# Tuning a minibinder against a nucleotidyltransferase domain

The target is a nucleotidyltransferase domain-containing protein from bacterial candidate phyla. The site centers on a helix that mixes leucines with charged and polar residues, next to strands and loops.

Target sequence: MRTKITKDDGIRIAKELKKLFVKRGYPIKELRIFGSVSRDDTNPQSDIDIAVLCSPFLKTKHDENTQFLLDSKEVDLRIQTICLHPEDLDNKYFGLAQEIKKNGIKI

The binder has 66 residues and meets this site with two helices.

Starting binder: MSEDEREVLEVFRRFAPRIRRFLRRPPSPPAVDSLLASFRRSFEFQGFSPNQLRIVDRLLRRIASQ

All structures here are predictions, and the binding outcomes are computed from them rather than measured. Each trial modifies the parent, meaning the best design so far.

## 1. R18E

R18E is predicted to be severely damaging. In the binder's first helix, R18 rests on target L70 and forms salt bridges with target D71 and E74. With glutamate there, the binder cannot be placed reliably, plausibly because attraction has become repulsion. The parent stays.

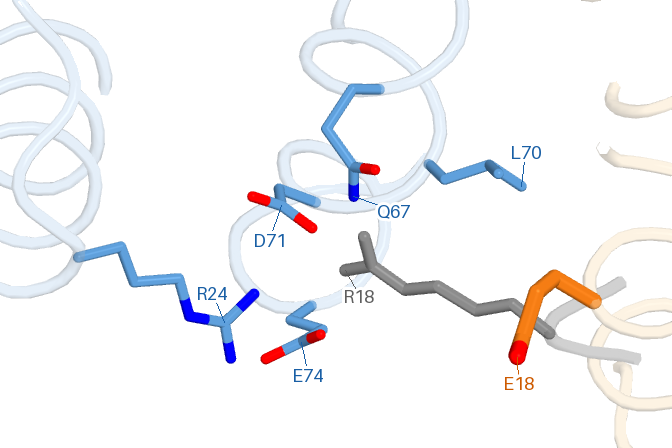
R18E near target L70, D71 and E74, with the old side chain gray, the new one orange and target residues blue. Here and below, any dashes link polar atoms that lie close in one sampled model; only those that persist from model to model count as bonds in the text.

## 2. V11T and L36K

Together, V11T and L36K bring a predicted gain, and both carry forward. In the first helix, V11 touches target T66. Threonine, similar in shape but bearing a hydroxyl, keeps that contact, reaches target H62 and hydrogen bonds to target D63. Position 36, in the second helix, has no lasting contact either way. T11 offers the more visible explanation, but neither change is tested alone.

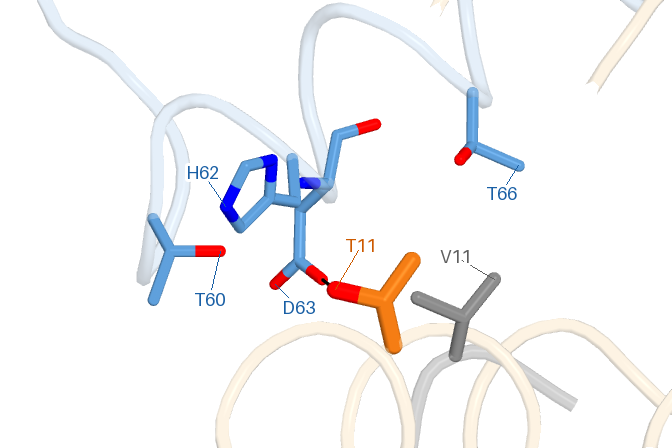
V11T beside target H62, D63 and T66.

## 3. E7S and R14E

With E7S and R14E, predicted affinity decreases sharply, so neither is kept. Serine only grazes target T60, where binder E7 rests. Reversing the charge at position 14 removes a salt bridge to target D63, and the glutamate finds no partner despite nearby target K59. Either first-helix change could contribute.

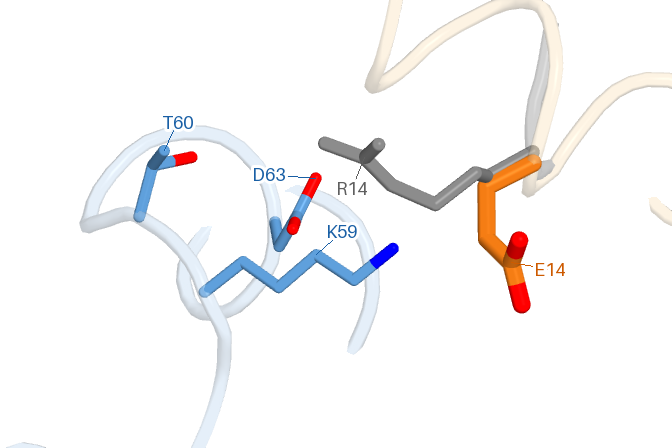
R14E with target K59, T60 and D63.

## 4. E7S and R41H

Pairing E7S with R41H is expected to reduce affinity, and the parent stands. Contact with target T60 again fades. On the second helix, histidine still touches target Q80 but loses arginine's salt bridges to target D47 and D49, probably because it is shorter and mostly neutral. The two effects cannot be separated.

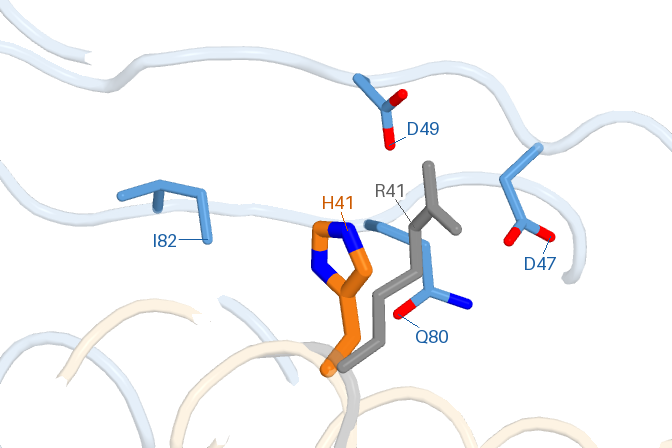
R41H near target D47, D49 and Q80.

## 5. R18F and Q46H

R18F plus Q46H produces a large predicted loss and is discarded. Phenylalanine cannot form arginine's salt bridges and lies against target K73. In the second helix, Q46 touches target I82 and hydrogen bonds to the backbone of target C83, whereas histidine sits against target H62, N65 and L69. Both positions thus give up polar links.

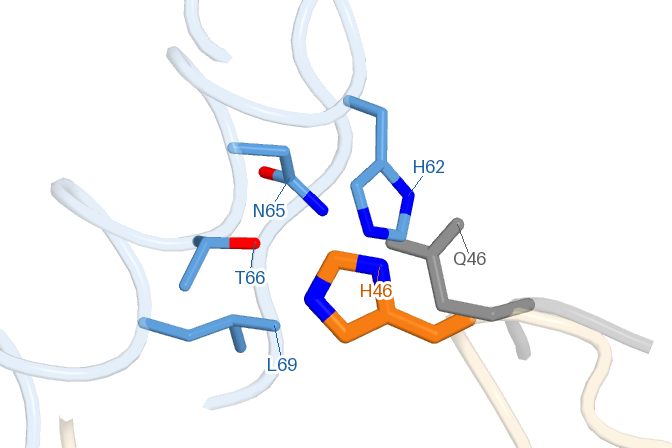
Q46H near target H62, N65 and L69, with the old binder overlaid on the new pose.

## 6. R18M and F22R

The combination of R18M and F22R is predicted to be very harmful and is dropped. No dependable bound arrangement emerges. Methionine lacks the charge that pairs with target D71 and E74, while arginine replaces a first-helix ring lying on target K73 and L77. Repulsion from that lysine may add to the cost.

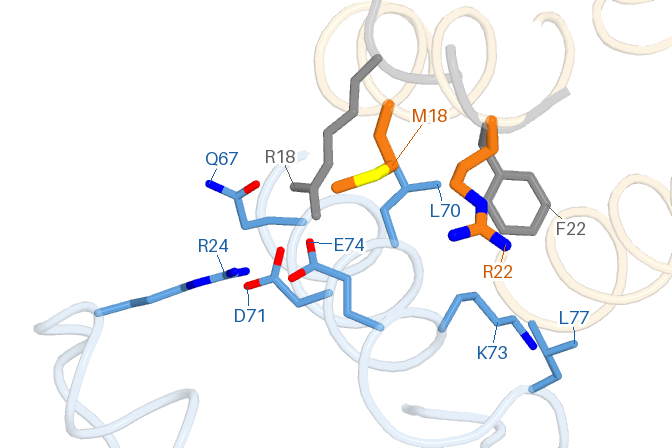
R18M and F22R overlaid on the earlier design's pose, near target D71, K73, E74 and L77.

## 7. R18L

Predicted affinity falls steeply with R18L alone, so arginine stays. Leucine preserves contact with target L70 but loses the salt bridges and a hydrogen bond to target Q67. Together with the other replacements here, this suggests that hydrophobic contact cannot stand in for arginine's charged tip.

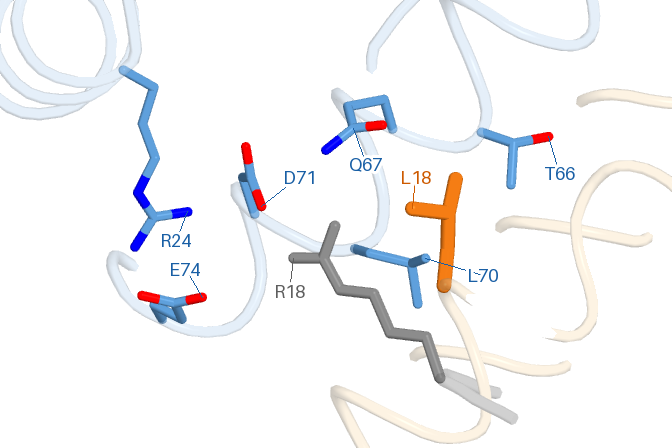
R18L facing target Q67, L70, D71 and E74.

## 8. Q46I

Q46I is expected to reduce affinity greatly and is not retained. Isoleucine leans on target N65 and L69, giving up target I82 and the backbone hydrogen bond to target C83. As in the histidine variant, binder E7 and V8 also lose their contacts. Glutamine's polar reach may help set the whole binder's position.

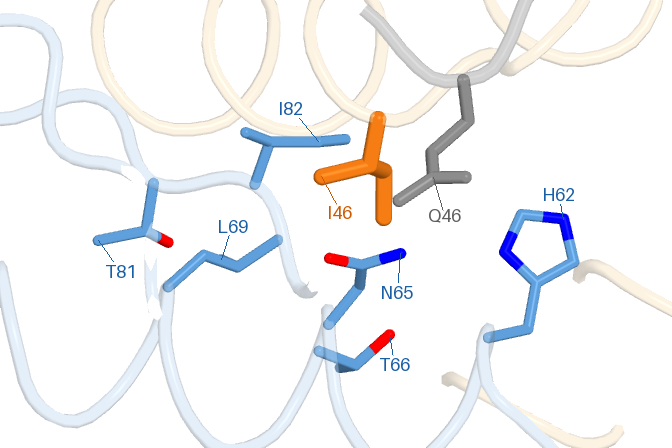
Q46I near target N65, L69 and I82, with the old binder overlaid on the new pose.

## 9. V8I and F15Y

V8I and F15Y are predicted to be tolerated, with no clear benefit, so the parent remains. Isoleucine touches target H62, as valine does. Further along the first helix, tyrosine keeps the ring's contacts with target D63, T66 and Q67, adds target L70, and hydrogen bonds to target Q67 and the D63 backbone. Extra hydrogen bonds need not improve a design.

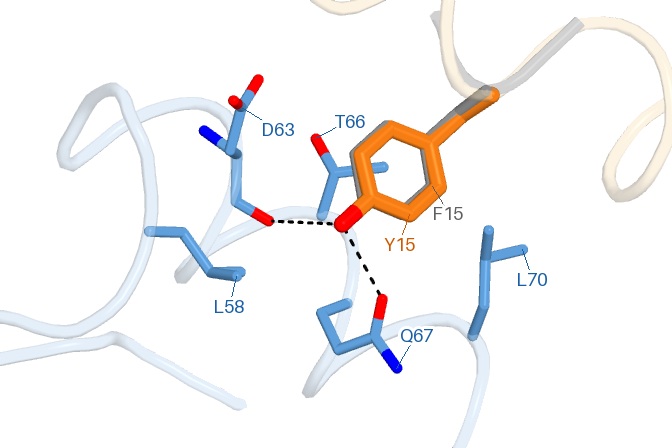
F15Y against target D63, T66, Q67 and L70.

## 10. F22W

F22W leaves predicted affinity essentially unchanged and is not adopted. Tryptophan covers the same target residues as phenylalanine, K73 and L77, so the larger ring appears to fit without adding much.

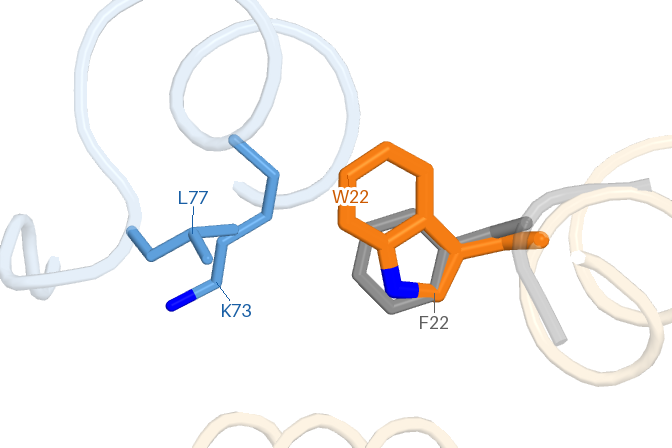
F22W beside target K73 and L77.

## 11. P26H

P26H is predicted to be advantageous and joins the parent. Neither residue at this binder loop position makes sustained contact with the target, and no new contacts appear elsewhere. The contacts do not explain this result.

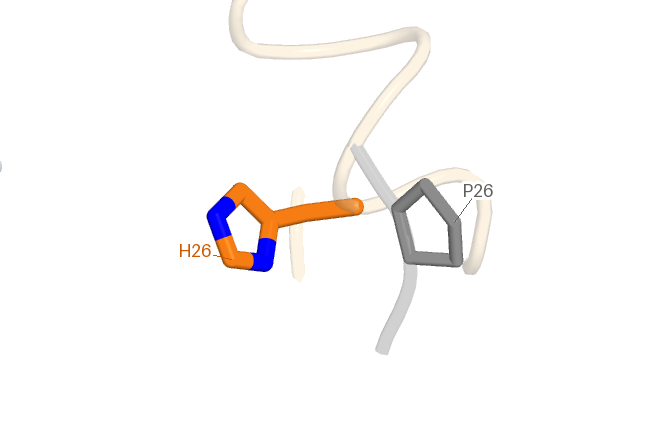
P26H, with the old binder overlaid on the new pose and no target residue close enough to show.

## 12. D4A and T11S

A large predicted loss follows D4A and T11S, and both are set aside. Alanine removes a faint contact with target H62. Serine still hydrogen bonds to target D63 but loses threonine's packing against target H62, D63 and T66. Position 11 may need both methyl and hydroxyl, although D4A could share the blame.

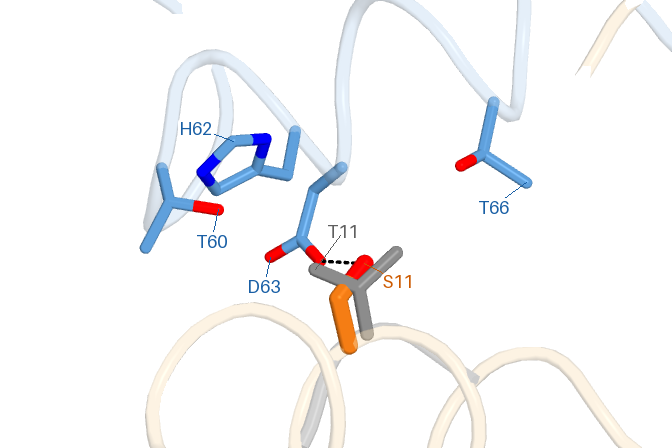
T11S among target H62, D63 and T66.

## 13. F15I

F15I is predicted to be highly damaging, leaving the parent in place. Isoleucine retains target D63 and T66 but misses Q67, and binder E7, V8 and T11 lose interactions too. Since the tyrosine variant holds up, a flat ring probably suits this surface better than a short, branched chain.

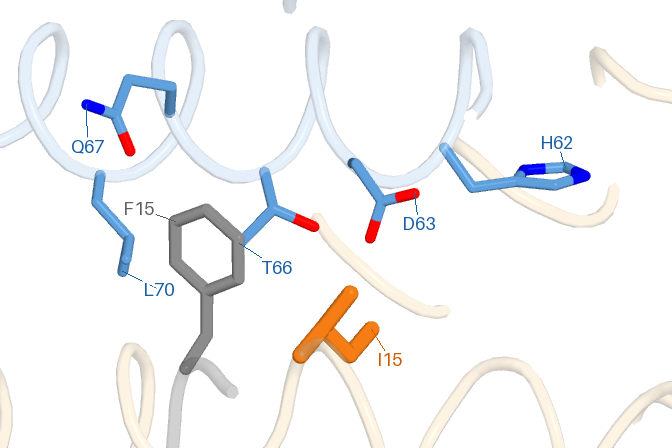
F15I near target D63, T66 and Q67.

## 14. S42N and F45R

Predicted affinity increases with S42N and F45R, making this second-helix pair part of the parent. Where serine only brushes the target, the longer asparagine hydrogen bonds to target N65 and the T81 backbone. Arginine loses phenylalanine's contact with target I82, keeps target F34 and L96, and adds a salt bridge to target D49. Either change, or both, could be responsible.

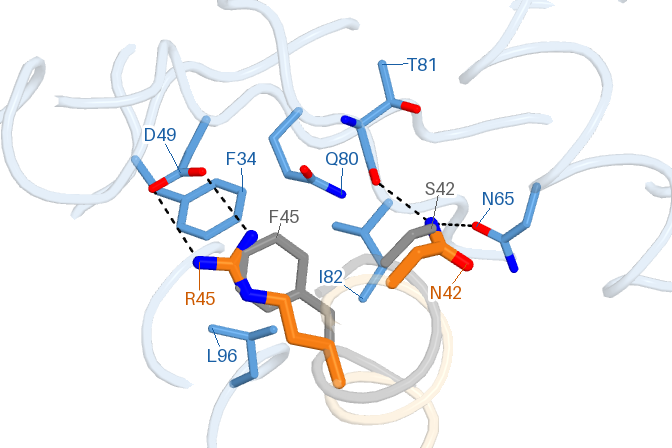
S42N and F45R with target F34, D49, N65, T81 and L96.

## 15. F48V

F48V is predicted to be harmful, so phenylalanine stays. From a binder loop, F48 lies against target H62, which the smaller valine scarcely reaches. Binder N42 also loses its hydrogen bond to target N65, suggesting that the ring helps seat this region.

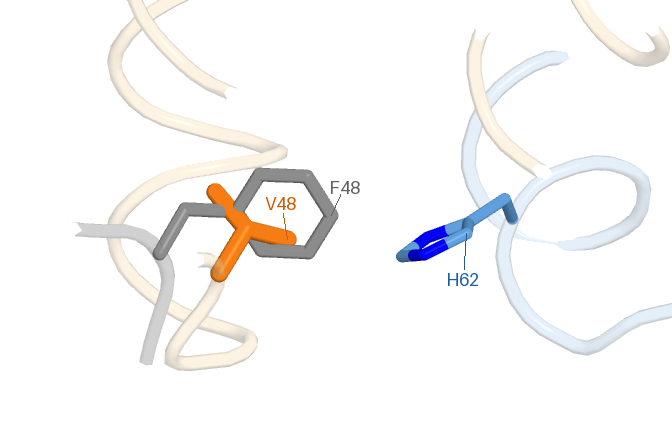
F48V next to target H62.

## 16. N42D and F48K

Introducing N42D and F48K is expected to reduce affinity substantially, and the parent is kept. Aspartate hydrogen bonds to target H62 and N65 but loses the target T81 backbone, perhaps because it lacks asparagine's donor group. Lysine, like valine, fails to maintain the ring's packing on target H62. Their individual costs are unresolved.

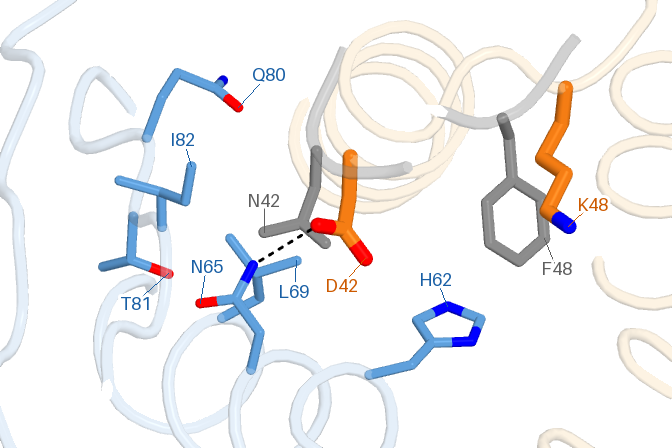
N42D and F48K near target H62, N65 and T81.

## What this target wants

The best design comes from trial 14 and carries V11T, L36K, P26H, S42N and F45R. It shows a large predicted gain over the start, with a confidently modelled interface.

Final binder: MSEDEREVLETFRRFAPRIRRFLRRHPSPPAVDSLKASFRRNFERQGFSPNQLRIVDRLLRRIASQ

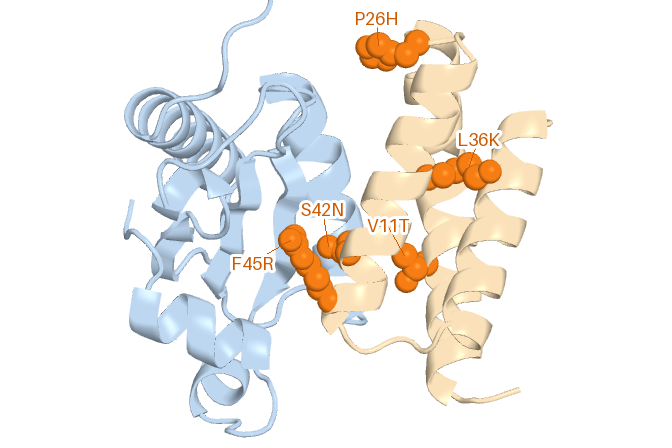
The final complex, with the target pale blue, the binder pale orange and side chains that differ from the start as orange spheres.

On the binder's first helix, the predictions favor arginine at 18 to pair with target D71 and E74, and an aromatic ring at 15. Paired changes also support threonine at 11 and arginine at 14, both facing target D63. Position 22 accepts phenylalanine or tryptophan. Binder I19 and, on the second helix, F39 cover target L70, though neither is tested.

Along the second helix, the predictions favor asparagine at 42 and arginines at 41 and 45 facing target D47 and D49, again on paired evidence. They also prefer glutamine at 46, although it has no steady contact in the final model, and a ring at loop position 48 against target H62. Histidine at 26 is favored for unclear reasons.

The predictions argue against placing acids opposite the target's acidic residues, trading binder R18 or Q46 for hydrophobic side chains, and shrinking the rings at binder positions 15 and 48.